Nanobody substitutions against a DUF2171 domain-containing protein

The target is a DUF2171 domain-containing protein from a Chloroflexota bacterium.

Target sequence: MTDLRAGWVVLGNDGRRLGSIREVSQNYVLVSTGPFSGDLHVPASAIANIEHELVHLNIATRDAESMGWEQPPRGEDVLESNEPDLHRHV

Starting nanobody, numbered sequentially along the chain: QVQLVESGGGLVQAGGSLRLSCAASGRTSSILLMGWFRQAQGKEREFVATIFWSSGFPYYTNSVKGRFTISRDDATNTVYLQMNSLKPEDTAIYYCAARSRSNINNVQPPEYYSYWGQGTQVTVSS

Co-folded model of the target and the binder:
Amino acid sequence: MTDLRAGWVVLGNDGRRLGSIREVSQNYVLVSTGPFSGDLHVPASAIANIEHELVHLNIATRDAESMGWEQPPRGEDVLESNEPDLHRHV
Amino acid sequence: QVQLVESGGGLVQAGGSLRLSCAASGRTSSILLMGWFRQAQGKEREFVATIFWSSGFPYYTNSVKGRFTISRDDATNTVYLQMNSLKPEDTAIYYCAARSRSNINNVQPPEYYSYWGQGTQVTVSS
């Protein structure tokens, strides 16, 4: 099952840690990137693979920080068939 | 502890292929990552590729993406590096490395890997 949990580590596709899951929502995970940084709303479409206590993203950590994920995803825009936004899959 | 034994190095012409193997023995059940680094003469050891043992999810340095493939055989605790389209710049000693500690912040720095093989020479002639 796709049982993501708080505390799991998130790695970009460059193998660098982005942060840890703070909260799991239906269409995104909230990722804590540090005590002095805002959380990132990582959309489900950015998740490439999951293993025990680890999430692998399909983009690099450095790119994830510039995708505009400081804001929650807009409703239908985060579903797999949603229209692209400026920072997704480009 | 964990022992790593590499094989498969050698001399090959540019454009050629080699397949490296690394067999792990000892306390192998704790391995989380296993992969490859390389060191050219006069240079620091650099990350090439690694694979997460449980998921099989691979990571590559940019210069080898599309040419090198890392894979694993968990029945024999062996990792492979298939190296295609080899270039003279790929000439180096290739080291197998493994990590068993769960605190993973980055897969690329060599200091995150606790176990190392002896190295195998790969020489790509032009």

All structures and binding effects here come from a computer model and its scoring of the interface, not from measurement.

The first variant has lysine in place of Ser55, in the binder's CDR2, and ranks worse than the starting sequence. Serine hydrogen-bonds to target Glu51 and rests against it, whereas the lysine variant has no reliable binding pose. Lysine's charge complements glutamate, so its length may be the difficulty.

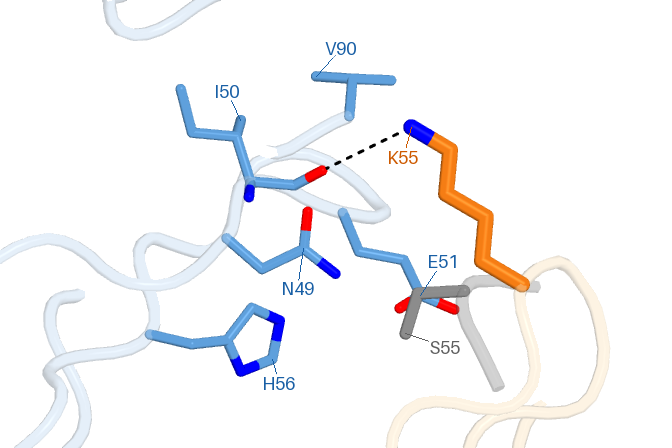
Lysine in place of Ser55 near target Asn49, Glu51 and His56, with the old side chain gray, the new one orange and target residues blue. Here and below, any dashes link polar atoms that lie close in one sampled model; the description keeps to bonds found in a majority of the models.

Aspartate in place of Ser55 is predicted to be harmful. The model cannot place this variant with confidence, plausibly because a hydroxyl suited to target Glu51 becomes a carboxylate that repels it.

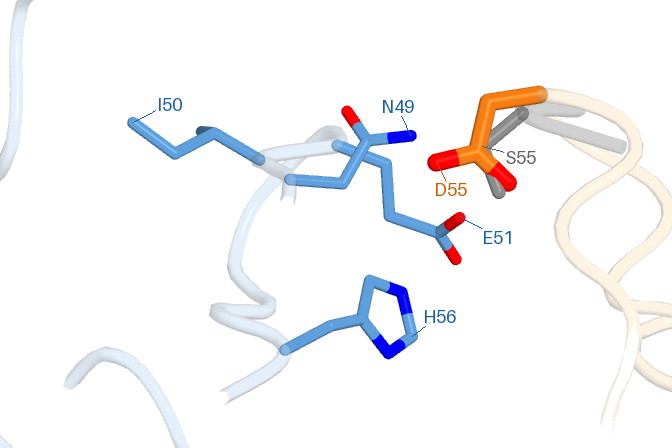
Aspartate in place of Ser55, overlaid on the parent pose near target Glu51 and His56.

With phenylalanine in place of Ile104, in CDR3, the design ranks worse. Isoleucine makes a nonpolar contact with Leu11 on a target strand. The variant's pose is uncertain, suggesting that a rigid ring fits there less easily than a branched chain.

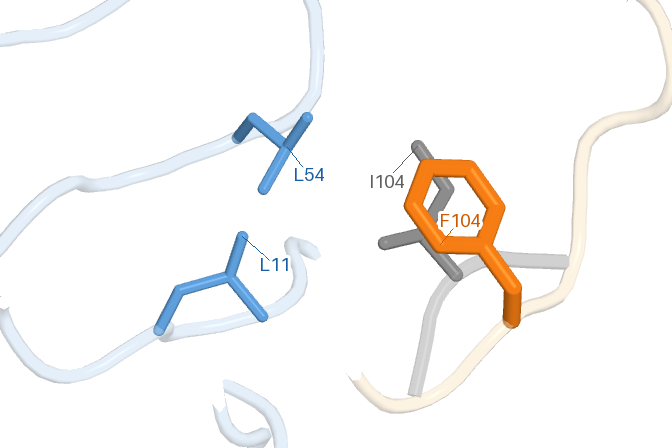
Phenylalanine in place of Ile104, overlaid on the parent pose near target Leu11 and Leu54.

Arginine in place of Asn105 is inferior by the score. Asparagine lies against target Arg17, and their backbones share a hydrogen bond. No dependable complex emerges with arginine, perhaps because it brings two positive charges together.

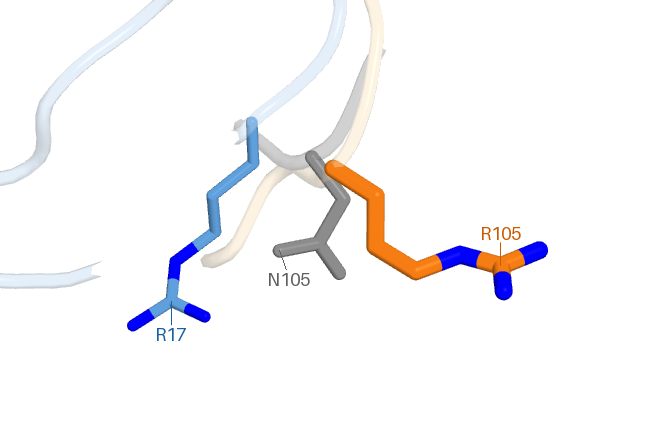
Arginine in place of Asn105, overlaid on the parent pose near target Arg17.

A variant combining isoleucine in place of Phe52, arginine in place of Ser54 and serine in place of Asn106 ranks worse. Phe52 normally sits against target Leu11, Glu51, Leu54 and His56, while Ser54 grazes target Glu51 and Asn106 meets target Arg16. Losing the broad aromatic contact could explain why the pose becomes uncertain, but the effects cannot be separated.

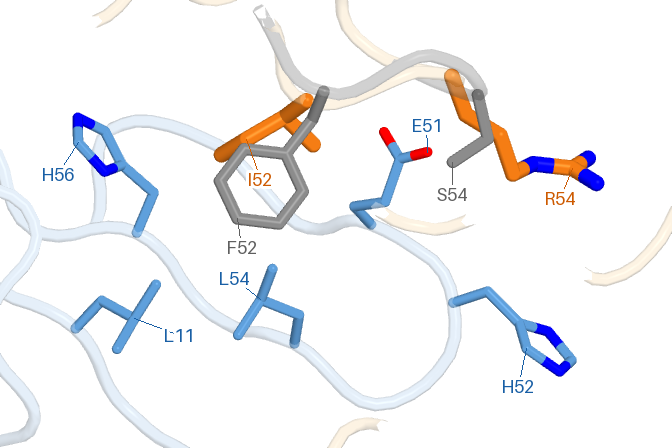
Isoleucine in place of Phe52 and arginine in place of Ser54, near target Leu11, Glu51, Leu54 and His56.

Aspartate in place of Asn106 is predicted to be helpful. Both residues lie against target Arg16, but aspartate offers an opposite charge with little change in shape, which probably suits this loop. Binder Gln108 also gains packing and a hydrogen bond with that arginine. This variant becomes the parent sequence for further substitutions.

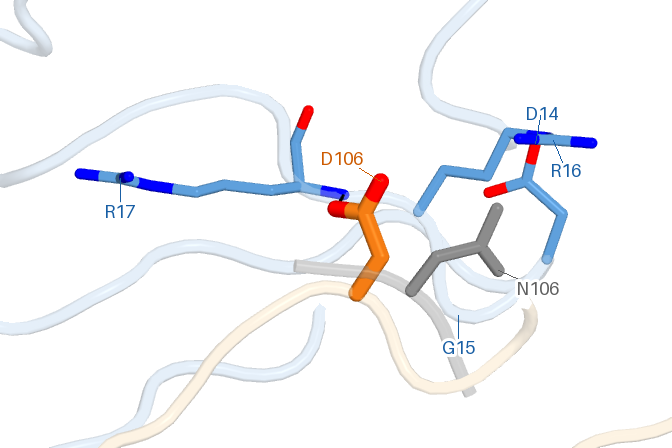
Aspartate in place of Asn106, beside target Asp14, Gly15, Arg16 and Arg17.

Isoleucine in place of Ser55 ranks far worse than the new parent sequence. It has no hydroxyl to reproduce serine's hydrogen bond to target Glu51, and no convincing pose is found. Nonpolar bulk seems poorly suited to this polar contact.

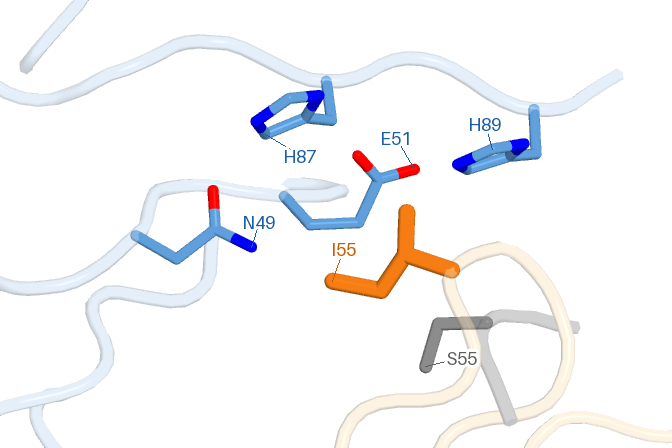
Isoleucine in place of Ser55, near target Asn49 and Glu51.

Together, aspartate in place of Asn105, asparagine in place of Gln108 and glutamate in place of Tyr112 are predicted to be harmless, ranking about level with the parent sequence. Position 105, which in this parent only brushes target Leu11, gains a salt bridge to target Arg17. Asn108 keeps the hydrogen bond to the backbone of target Asp14 but loses glutamine's contacts with target Arg16. Position 112 makes no lasting contact either way. Gains and losses may cancel, and the substitutions are not kept.

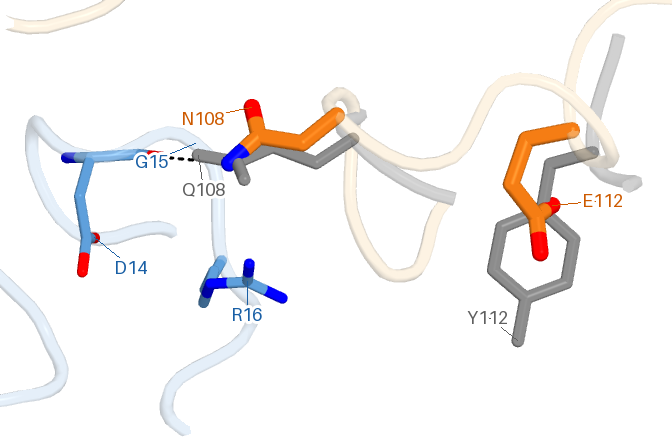
Asparagine in place of Gln108 and glutamate in place of Tyr112, with target Asp14, Gly15 and Arg16.

Tyrosine in place of Val107 is far inferior by the score. Valine fits against target Gly15, with a hydrogen bond joining their backbones. The variant lacks a credible pose, possibly because such a close approach leaves no room for a ring.

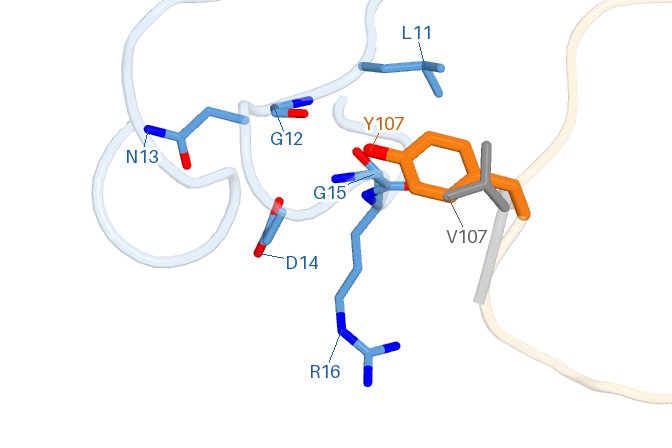
Tyrosine in place of Val107, overlaid on the parent pose near target Leu11 through Arg16.

Combining glutamine in place of Ser55, leucine in place of Phe57 and tyrosine in place of Asp106 is predicted to be very harmful. The original residues respectively hydrogen-bond to target Glu51, cover target Ala48, Asn49 and His56, and lean on target Arg16. With all three changed, the model cannot settle on a complex, and no single substitution can be blamed.

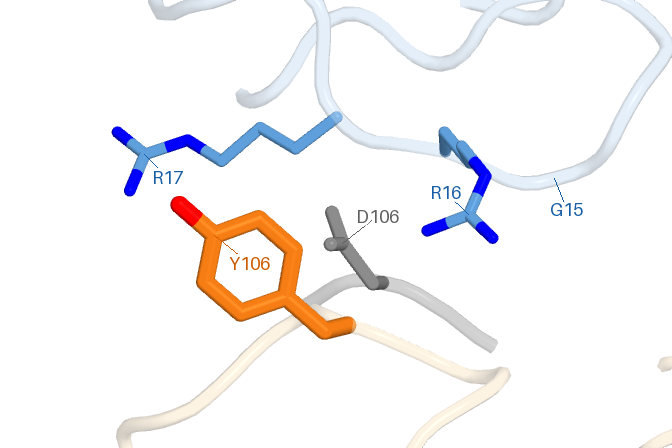
Tyrosine in place of Asp106, overlaid on the parent pose near target Gly15, Arg16 and Arg17.

Histidine in place of Phe57 ranks far worse. The phenyl ring spans target Ala48, Asn49 and His56, and without it the binder's placement is uncertain. Histidine is also aromatic, but may be too small and polar to cover this strand surface.

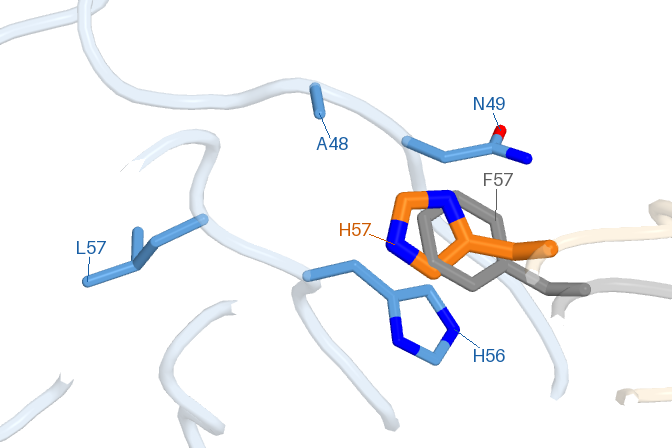
Histidine in place of Phe57, near target Ala48, Asn49 and His56.

With methionine in place of Ser55, the design is far inferior by the score. Serine's hydrogen bond to target Glu51 gives way to a complex that cannot be modelled reliably. Flexibility apparently does not compensate for added length and a missing hydroxyl.

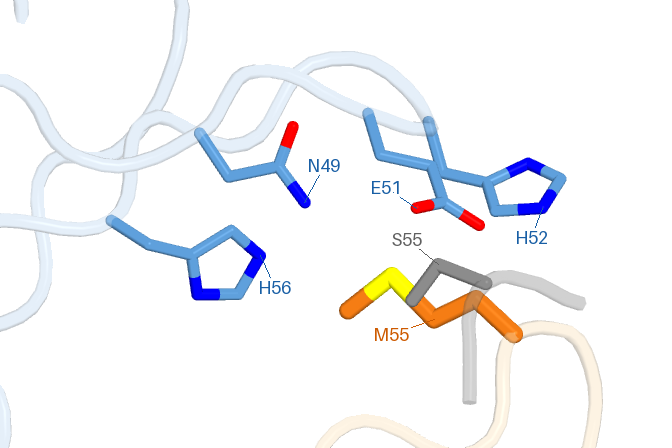
Methionine in place of Ser55, near target Asn49, Glu51, His52 and His56.

A variant with phenylalanine in place of Ile104 and serine in place of both Asp106 and Gln108 ranks far worse. In the parent sequence, Ile104 contacts target Leu54, the other two contact target Arg16, and Gln108 also bonds to the backbone of target Asp14. The variant has no trustworthy pose. Phenylalanine is already unfavorable alone in the starting sequence, and the serines' share is unknown.

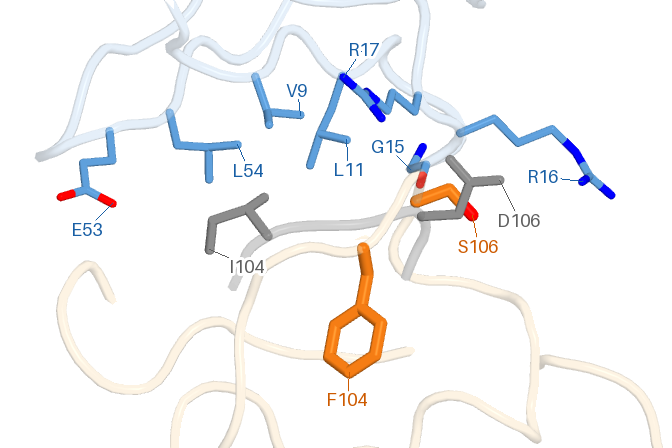
Phenylalanine in place of Ile104 and serine in place of Asp106, overlaid on the parent pose near target Leu11, Arg16 and Leu54.

Aspartate in place of Asn105, asparagine in place of Gln108 and alanine in place of Pro109 together are superior by the score. Asp105 still only brushes target Leu11, and now Arg17 too. Asn108 keeps the bond to the backbone of target Asp14 while losing target Arg16, and position 109 has no persistent contact before or after. Elsewhere, binder Ser54 gains a hydrogen bond to target Glu51, while binder Phe57 and Tyr59 lose contact with target Ala48 and Asp14, respectively. These contacts do not clearly explain the gain. Removing proline might let CDR3 adjust, but that substitution is not tested alone. All three enter the parent sequence.

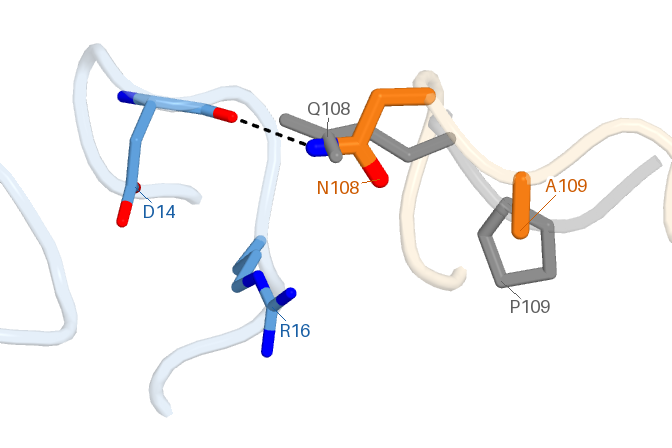
Asparagine in place of Gln108 and alanine in place of Pro109, with target Asp14 and Arg16.

Threonine in place of Ser55, leucine in place of Phe57 and arginine in place of Asp106 are jointly predicted to be very harmful. In the parent sequence, Ser55 bonds to target Glu51, Phe57 covers target Asn49 and His56, and Asp106 touches target Arg16 while bonding to the backbone of Arg17. Charge reversal beside these arginines, the lost ring or threonine's extra methyl could each contribute to the unresolved pose.

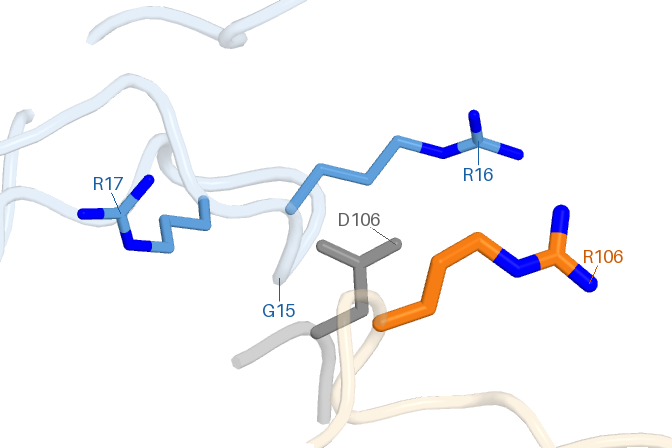
Arginine in place of Asp106, overlaid on the parent pose near target Gly15, Arg16 and Arg17.

Threonine in place of Val107 ranks worse. It preserves valine's packing and backbone bond with target Gly15 and adds another hydrogen bond to that backbone. Binder Phe52 and Tyr59 also pick up contacts with target Glu51 and Asp14, respectively. The contacts do not account for the decline, though sheltering a hydroxyl from water may cost more than its bond returns.

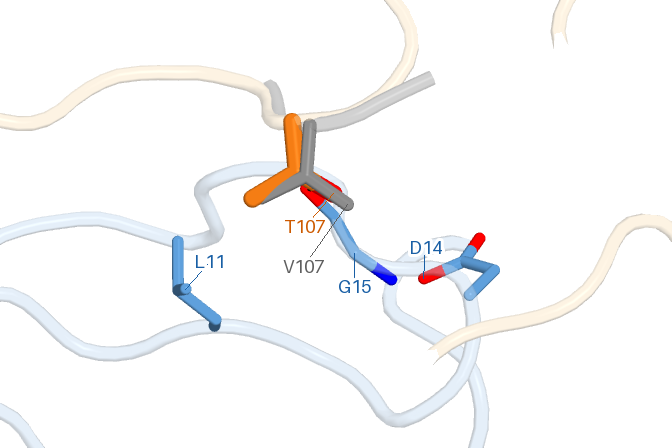
Threonine in place of Val107, near target Leu11, Asp14 and Gly15.

Tyrosine in place of Ser55 is inferior by the score. It lies against target Glu51 and His52 and hydrogen-bonds to target His56. However, Glu51 loses its hydrogen bonds from binder positions 54 and 55, and the larger residue's new contacts apparently do not make up for them.

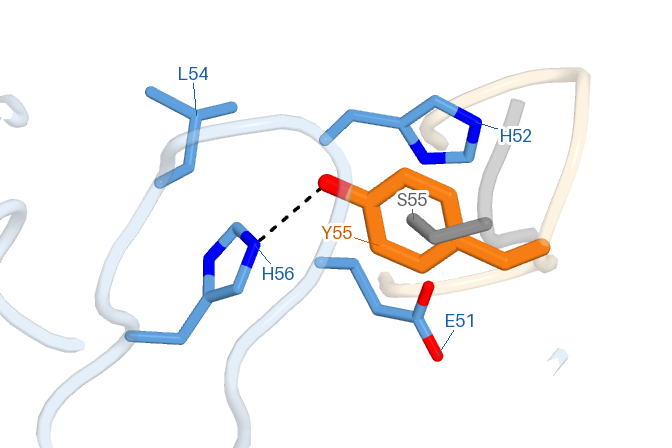
Tyrosine in place of Ser55, near target Glu51, His52, Leu54 and His56.

Glutamate in place of Arg99, in CDR3, ranks far better. Neither residue makes a sustained target contact, so the effect appears indirect, perhaps through loop shape or charge. Binder Phe52 and Phe57 gain contacts with target Glu51 and Ala48, respectively, and Asp105 pairs its backbone with that of target Arg17. Meanwhile, binder Ser54 loses its bond to target Glu51, Ile104 its contact with target Val9, and Asp106 its bond to the Arg17 backbone. The substitution is kept.

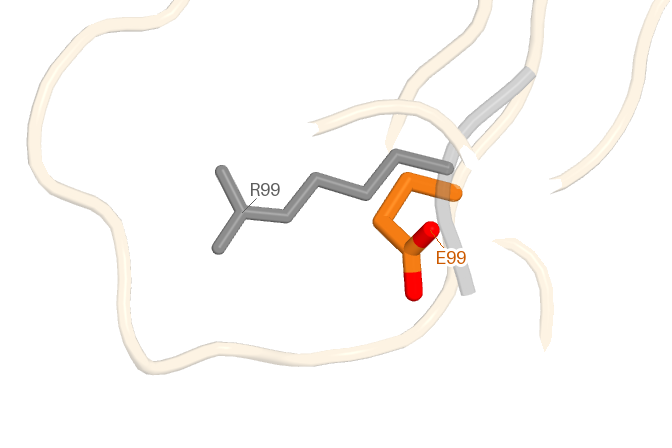
Glutamate in place of Arg99, with no target residue close enough to be drawn.

The best design overall carries Glu99, Asp105, Asp106, Asn108 and Ala109. It ranks far better than the start, and its interface is predicted with moderate confidence.

Final sequence: QVQLVESGGGLVQAGGSLRLSCAASGRTSSILLMGWFRQAQGKEREFVATIFWSSGFPYYTNSVKGRFTISRDDATNTVYLQMNSLKPEDTAIYYCAAESRSNIDDVNAPEYYSYWGQGTQVTVSS

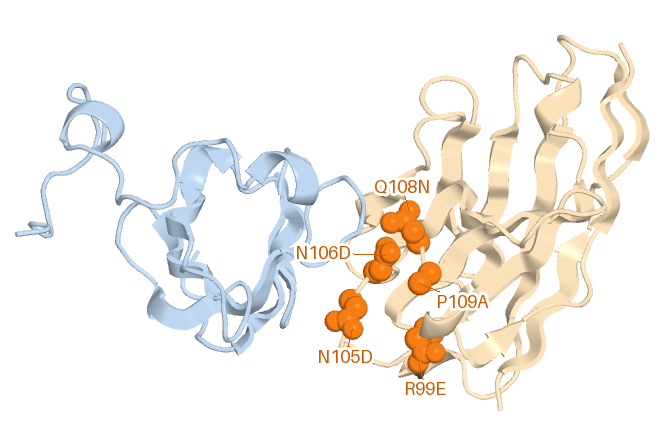
The final complex, with the target pale blue, the binder pale orange and side chains that differ from the start as orange spheres.

The predictions favor an aromatic CDR2 face against the target's strands. Binder Phe52 covers target Leu11, Glu51, Leu54 and His56, and binder Phe57 covers target Ala48, Asn49 and His56. Binder Tyr59, which is never varied, hydrogen-bonds to target His56. At position 55, a small serine bonding to target Glu51 outranks every replacement tried.

In CDR3, the predictions favor aliphatic Ile104 against target Leu11 and compact, nonpolar Val107 against target Gly15. Binder Asp105, Val107 and Asn108 hydrogen-bond to the target backbone at Arg17, Gly15 and Asp14, respectively. Acidic residues at binder positions 99 and 106 are each predicted to help, although neither is a steady contact in the final complex. The changes to avoid in the binder are arginine near the target's Arg16 and Arg17, rings at 104 or 107, a hydroxyl at 107, a smaller polar ring at 57, and added bulk or charge at 55.